# Side-chain choices in a minibinder for a pectinesterase inhibitor domain

The target, a pectinesterase inhibitor domain-containing protein from Lamiales: MSMAKKFSNMPGVPPRVASIARDCKDSYDEAMSNFEKAMNALPERDFGTVNIMLSAVITDMGDCEDGLSSTRSIFPISDYAEKLTNMTSNCLAIASLIQD

The starting 73-residue minibinder: MSKKRRRIEKLKEAIEFKKEFAKNMVKDLEKVIEILEKDPDGEGLEKAVERLEKIAEKLDKLQEKNNELAAKA

Folding the sequences together gives this model.
């Protein structure tokens, strides 16, 4: 059963979904910038900056997930942010091991 | 060759992998937004949901690959 077919006759849903998708796109754009800053810090072995930037990614994903909580019955969009958060946490654990 | 240097290189690869993940999400969310703004009357929503569902399948495969990279670190 397609959720999209169920929602096609509910006129308030498409604009609301578009607004939430835009907010999350902005969060992912910010996450990309923070990943790039972390990558740029690696050649300099600046693991303090790496940790700060990867933690900022987790915050960016939390912002997206908070906005999505009201739409979880519509989309599995929160699963995407959750997956990226988990993978970024793994990067933080690896960075912590390298610093020792 | 130093274990620390090899671990730094693995961390760089893992971060690049996640950056590419975020980049693909931005592109796919942009398309969802464009579809919904162009055709908000339900057919656009159906196509946007279908695209998000296919992206979820890709993400499962990428998560498996990420777990492999973490295990080797």
């Amino acid at each position: 059963m397609s959720m999209a077919k169920k929602f096609s006759n509910m006129p308030g849903v498409p604009p609301r979904v578009a607004s939430i998708a835009r907010d999350c796109k902005d969060s992912y754009d910010e996450a990309m910038s923070n990943f790039e800053k972390a990558m740029n810090a690696l050649p300099e072995r600046d693991f303090g900056t790496v940790n700060i930037m990867l933690s900022a990614v987790i915050t960016d994903m939390g912002d997206c997930e908070d906005g999505l909580s009201s739409t979880r019955s519509i989309f599995p969009i929160s699963d995407y942010a959750e997956k990226l958060t988990n993978m970024t946490s793994n990067c933080l654990a690896i960075a912590s091991l390298i610093q020792d | 060759m130093s274990k620390k240097r090899r671990r730094i290189e693995k961390l760089k690869e893992a971060i690049e992998f996640k950056k590419e993940f975020a980049k693909n999400m931005v592109k796919d969310l942009e398309k969802v937004i464009e579809i919904l703004e162009k055709d908000p009357d339900g057919e656009g929503l159906e196509k946007a949901v279908e695209r998000l569902e296919k992206i979820a399948e890709k993400l499962d495969k990428l998560q498996e690959k990420n777990n492999e990279l973490a295990a080797k670190a």

The binder lays two helices across a largely helical site. Helix 1 runs from a hydrophobic patch around target Leu42, Ile94 and Ile98, past Phe35 and Met87, to Tyr28 and Arg22. Helix 2 meets target Phe75, Tyr80 and Lys83. All structures and outcomes here are computed, and none has been measured.

Each mutant is built on and compared with the incumbent, the best design so far.

## 1. Asp41Ser

Q: What does Asp41Ser do in the loop between the binder's helices?

A: Predicted affinity rises sharply, and this mutant becomes the incumbent. Aspartate grazes target Ser8 and serine grazes target Pro14, which explains little. Elsewhere, binder Lys19 gains a salt bridge with target Glu36, so the neutral loop residue may let the helices settle differently.

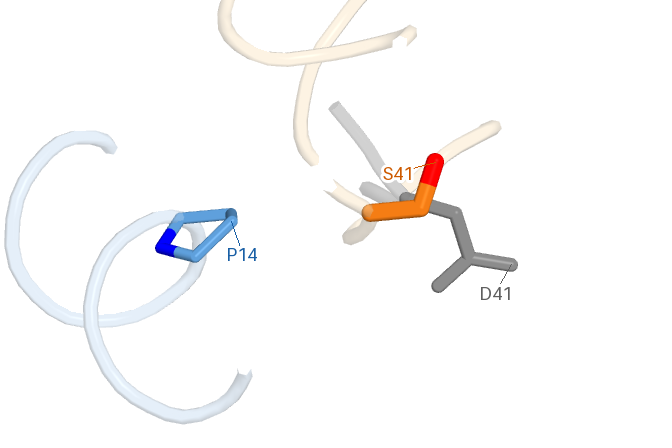
Asp41Ser beside target Pro14, with the old side chain gray, the new one orange and the target blue. Each close-up shows one of several predicted models, with close polar atoms joined by dashes; the discussion ignores those that don't recur across predictions.

## 2. Lys18Tyr

Q: Does helix 1 benefit from the aromatic ring of Lys18Tyr?

A: Predicted affinity holds steady, and the incumbent stays. Tyrosine loses target Thr88 but meets Phe35, Leu84, Met87 and Cys91 as lysine does, apparently trading one large side chain for another.

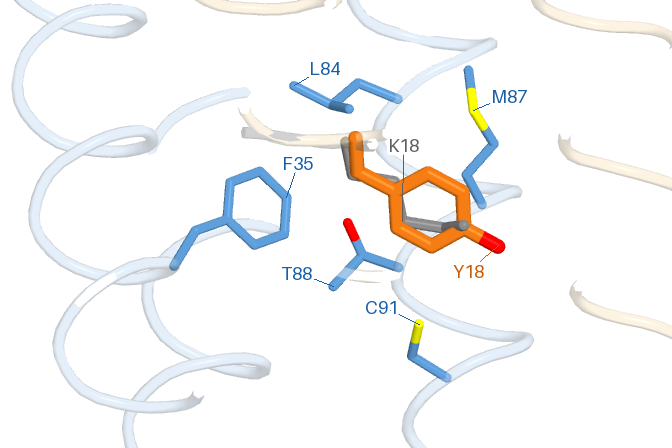
Lys18Tyr among target Phe35, Leu84, Met87, Thr88 and Cys91.

## 3. Lys23Val

Q: How does Lys23Val fare, midway along helix 1?

A: Predicted affinity falls. Both side chains rest on target Met32, while binder Leu29 loses target Ile77. Valine's poorer fit to helical geometry may be responsible.

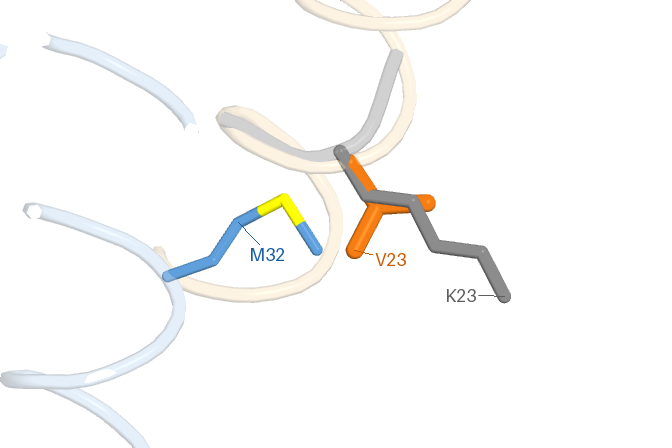
Lys23Val beside target Met32.

## 4. Lys10Leu and Glu16Ile

Q: What happens when Lys10Leu and Glu16Ile replace two charges on helix 1?

A: Predicted affinity rises, and both changes are carried forward. Leu10 brushes target Ile94, where lysine has no steady partner, and Ile16 keeps glutamate's contact with target Met39. Binder Arg7 also gains a hydrogen bond to the backbone of target Leu97. Nonpolar side chains plausibly suit these neighbors, but neither change can be credited alone.

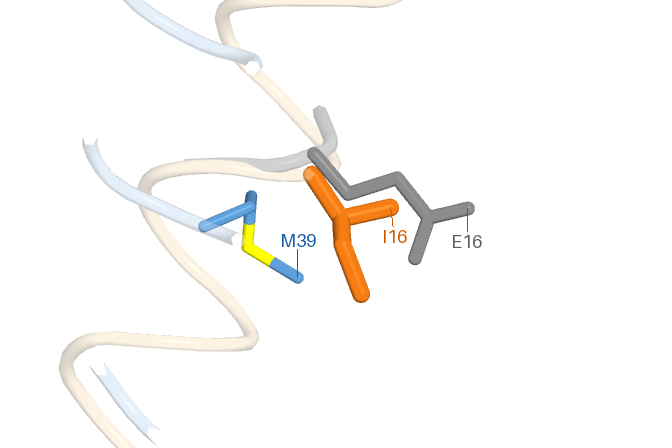
Glu16Ile beside target Met39.

## 5. Gly42Glu

Q: Does adding a side chain at the start of helix 2, through Gly42Glu, matter?

A: Predicted affinity is about the same, so glycine stays. Glycine skims target Met3 and Ala4, whereas glutamate lies against Ala4, Phe7 and Ser8 and hydrogen-bonds to the Ser8 backbone. The cost of stripping water from a charge may offset these contacts.

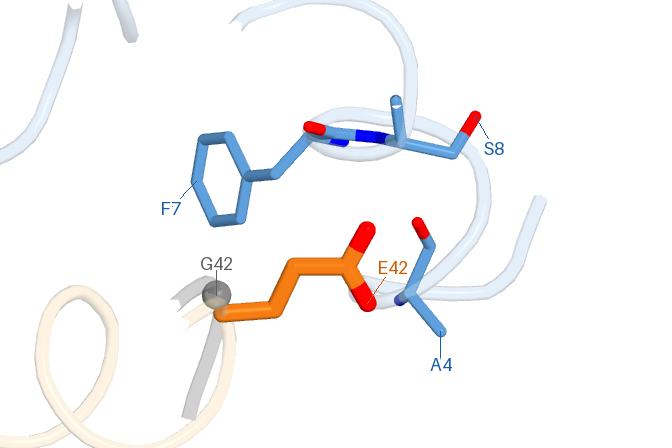
Gly42Glu with target Ala4, Phe7 and Ser8.

## 6. Ala73Asn

Q: What follows from Ala73Asn at the binder's C-terminus?

A: Predicted affinity falls. Alanine sits against target Ile94, but asparagine finds no lasting contact, and hydrogen bonds from binder Arg7 and Glu53 disappear. A polar amide probably suits this hydrophobic spot less than a methyl group does.

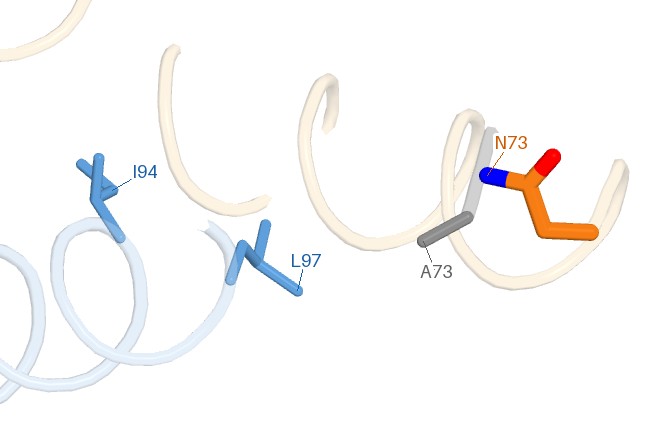
Ala73Asn with target Ile94 and Leu97.

## 7. Ser41Pro

Q: How does the connecting loop respond to Ser41Pro?

A: With proline, predicted affinity falls. The light touch on target Pro14 goes, as do binder Glu53's hydrogen bonds to target Ser78. Serine outperforms both aspartate and proline, suggesting that the loop prefers a small, neutral residue that leaves its backbone adaptable.

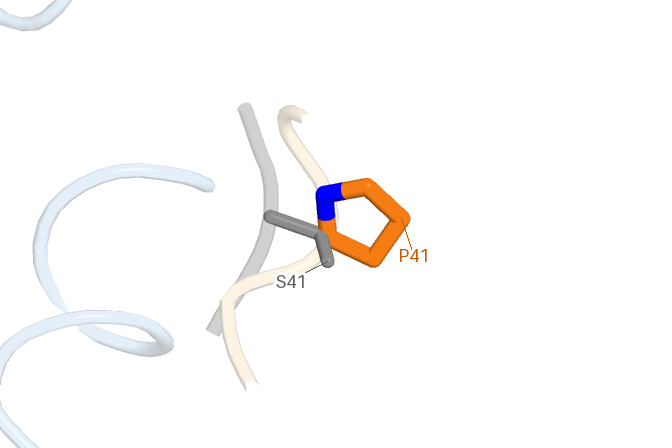
Ser41Pro, with the old binder laid onto the new pose and no target residue near enough to draw.

## 8. Ile33Phe

Q: What does the larger hydrophobe of Ile33Phe do late in helix 1?

A: Predicted affinity falls. Isoleucine fits against target Ala21, Arg22 and Lys25, while phenylalanine meets Ala18 and Arg22. Binder Glu37 loses its salt bridge with target Arg22, so the ring may disturb its neighbors.

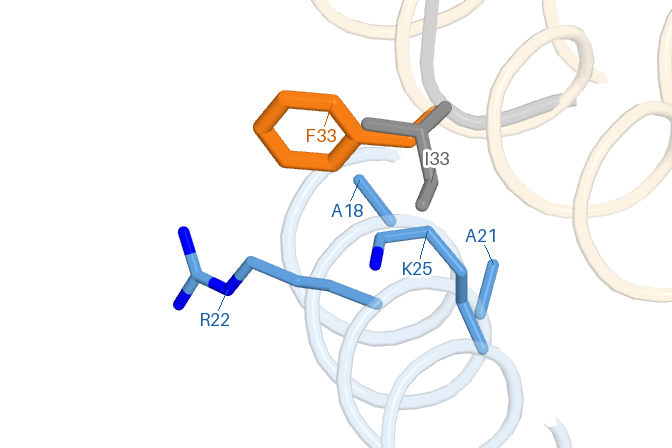
Ile33Phe among target Ala18, Ala21, Arg22 and Lys25.

## 9. Ala70Leu

Q: And a larger hydrophobe near the end of helix 2, Ala70Leu?

A: Predicted affinity hardly moves, and alanine remains. Leucine firms up a glancing contact with target Asn90, but that polar partner probably offers little hydrophobic reward.

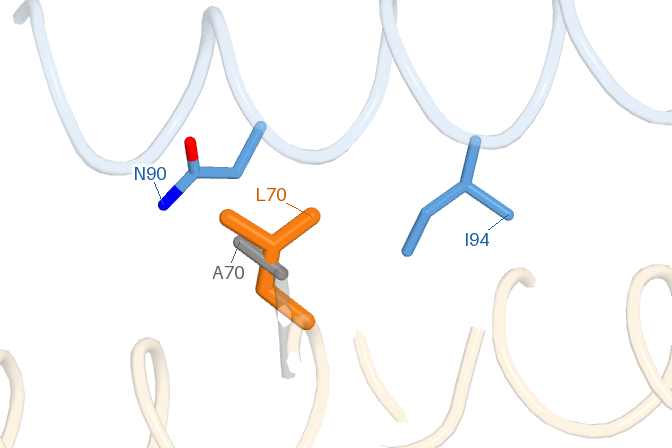
Ala70Leu with target Asn90 and Ile94.

## 10. Glu30Asp

Q: Does shortening an acid on helix 1, with Glu30Asp, make a difference?

A: Predicted affinity stays level, and glutamate is retained. Both acids touch target Lys25, and aspartate adds a salt bridge to it. Aspartate's weaker helix preference may cancel the benefit.

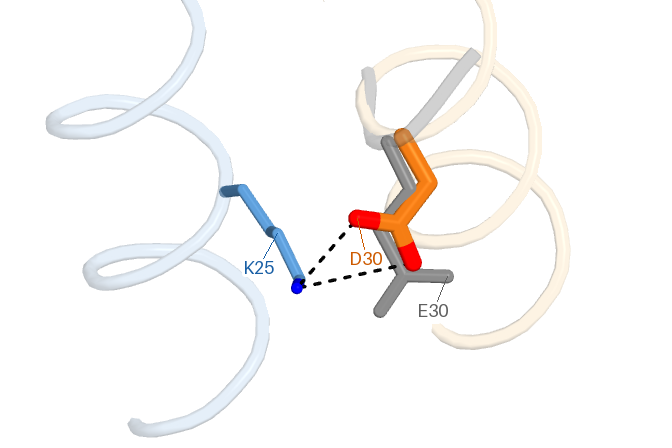
Glu30Asp beside target Lys25.

## 11. Lys18His

Q: How does helix 1 take Lys18His?

A: Predicted affinity is essentially unchanged, so the incumbent stands. Histidine keeps target Phe35 and Cys91 but gives up packing with Met87 and Thr88, plus hydrogen bonds to Asn90 and the Met87 backbone. Those lysine contacts seem to bring little net benefit.

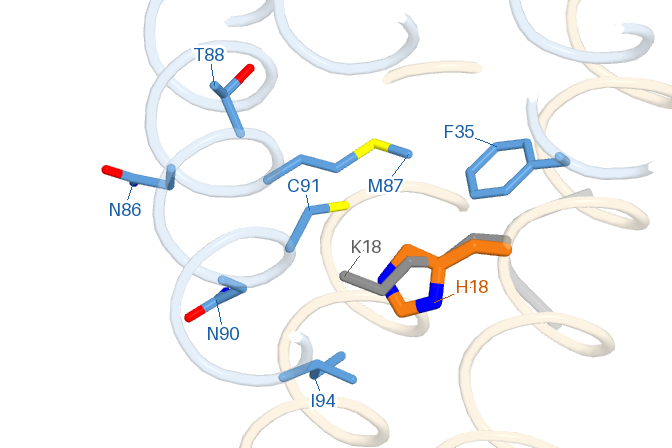
Lys18His among target residues including Phe35, Met87, Asn90 and Cys91.

## 12. Lys18Ala

Q: What if Lys18Ala trims the same position to a methyl group?

A: Predicted affinity rises by a large margin, giving a new incumbent. Alanine retains only target Phe35 and Met87, while binder Ile15 gains target Cys91 and binder Phe21 gains target Tyr80. Since lysine, tyrosine and histidine perform alike, removing bulk plausibly lets the helix seat better.

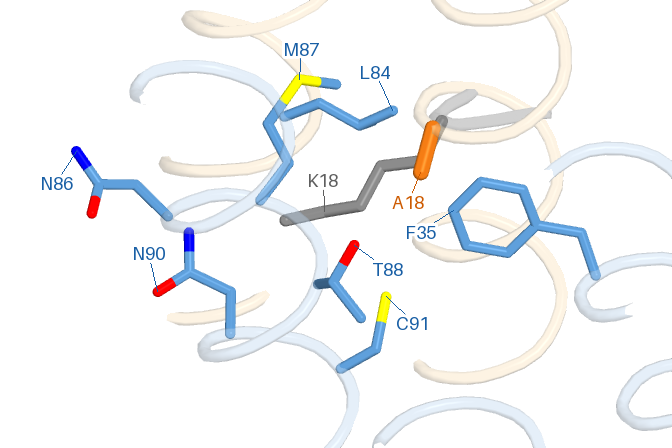
Lys18Ala among target residues including Phe35, Leu84, Met87 and Cys91.

## 13. Val49Met and Ile55Leu

Q: What do Val49Met and Ile55Leu do together on helix 2?

A: The pair leaves predicted affinity about where it is, and neither is kept. Position 49 trades target Phe75 for Ile74 and Pro76, while position 55 loosens against target Tyr80. Their separate effects could be small or opposed.

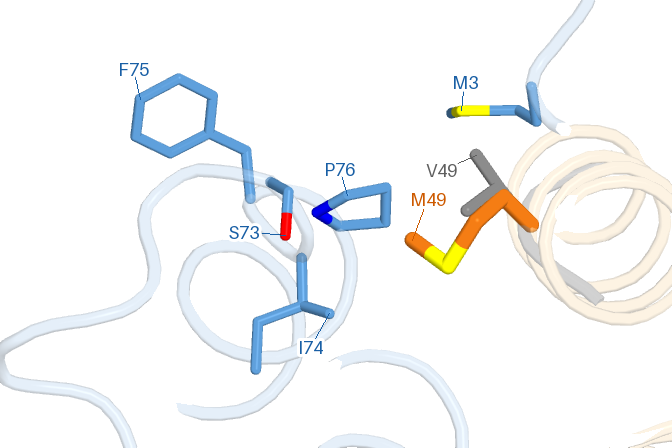
Val49Met with target Met3, Ser73, Ile74, Phe75 and Pro76.

## 14. Ile8Met and Ile15Leu

Q: How about Ile8Met with Ile15Leu, early in helix 1?

A: Predicted affinity is comparable, and both isoleucines stay. Each new side chain keeps its predecessor's partners and adds target Leu42, while binder Lys4 loses target Ile98. The patch appears to accept several hydrophobic shapes.

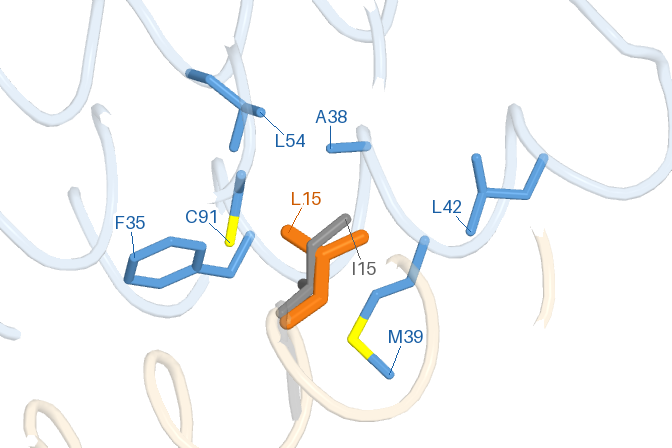
Ile15Leu among target Phe35, Ala38, Met39, Leu42, Leu54 and Cys91.

## 15. Ile55Met

Q: Does the flexible side chain of Ile55Met suit helix 2?

A: Predicted affinity shows no real shift, and the change is dropped. Methionine only grazes target Tyr80, which isoleucine presses against, so close packing here may be dispensable.

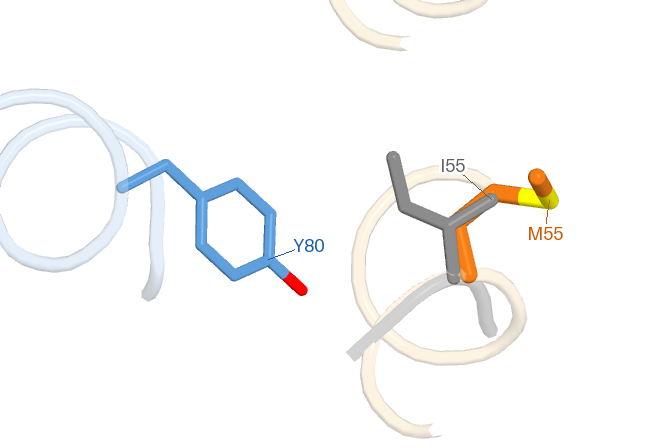
Ile55Met beside target Tyr80.

## 16. Leu59Gln

Q: What comes of a polar change one turn along, Leu59Gln?

A: Predicted affinity holds, and leucine stays. Both residues lie against target Tyr80, though binder Gln63 loses its hydrogen bond to target Lys83. Glutamine's methylene groups may supply enough packing.

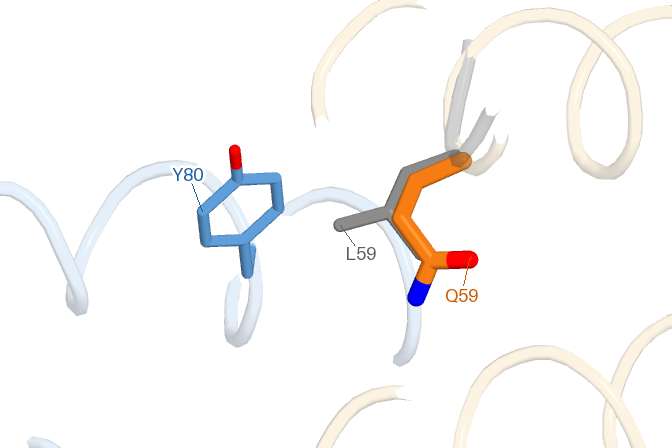
Leu59Gln beside target Tyr80.

## 17. Leu10Ile

Q: Does moving a branch point on helix 1, with Leu10Ile, matter?

A: Predicted affinity is much the same, and the incumbent remains. Either isomer only brushes target Ile94, probably too lightly for shape to count.

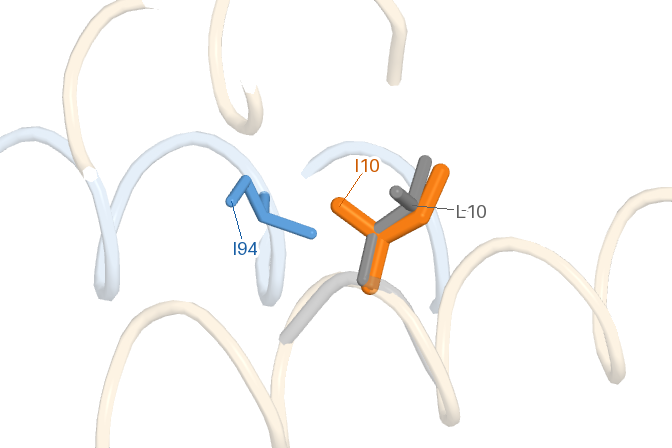
Leu10Ile beside target Ile94.

## The best design

Mutant 12 ranks best, carrying Lys10Leu, Glu16Ile, Lys18Ala and Asp41Ser. Its predicted affinity is far above that of the start, and its interface is modelled with confidence.

Its sequence: MSKKRRRIELLKEAIIFAKEFAKNMVKDLEKVIEILEKDPSGEGLEKAVERLEKIAEKLDKLQEKNNELAAKA

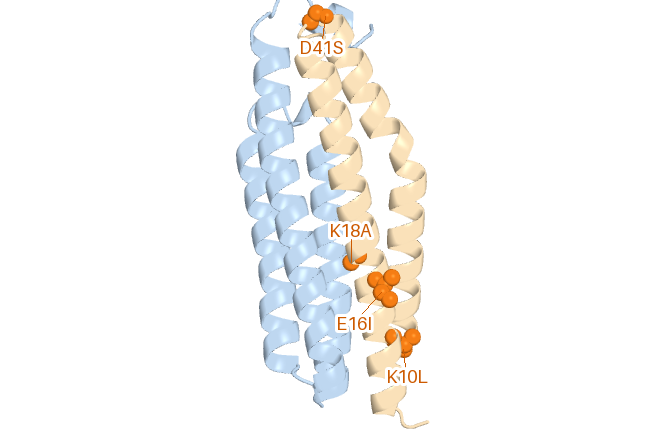
The final complex, with the target pale blue, the binder pale orange and side chains that differ from the start as orange spheres.

## What this target wants

The predictions favor a long hydrophobic face on helix 1. Binder Ile8, Leu11 and Ile15 cover the patch around target Leu42, Cys91 and Ile98, while binder Phe21, Met25, Val26 and Leu29 continue past target Met87 and Tyr28. On helix 2, Leu52 and its neighbors surround target Tyr80. Binder Lys19, Glu37 and Asp60 form salt bridges with target Glu36, Arg22 and Lys83, respectively. Most of these positions are never varied, so their roles are inferred from contacts.

The strongest modelled preferences are for alanine at binder position 18, facing target Phe35 and Met87, and serine at loop position 41. Nonpolar residues at 10 and 16 are favored as a pair, and positions 30, 42, 55, 59 and 70 tolerate the alternatives tried.

The predictions disfavor bulk at 18, valine at 23, phenylalanine at 33, aspartate or proline at 41, and asparagine at 73. Extra contacts alone do not reliably raise predicted affinity, and letting the whole binder sit well appears to matter more.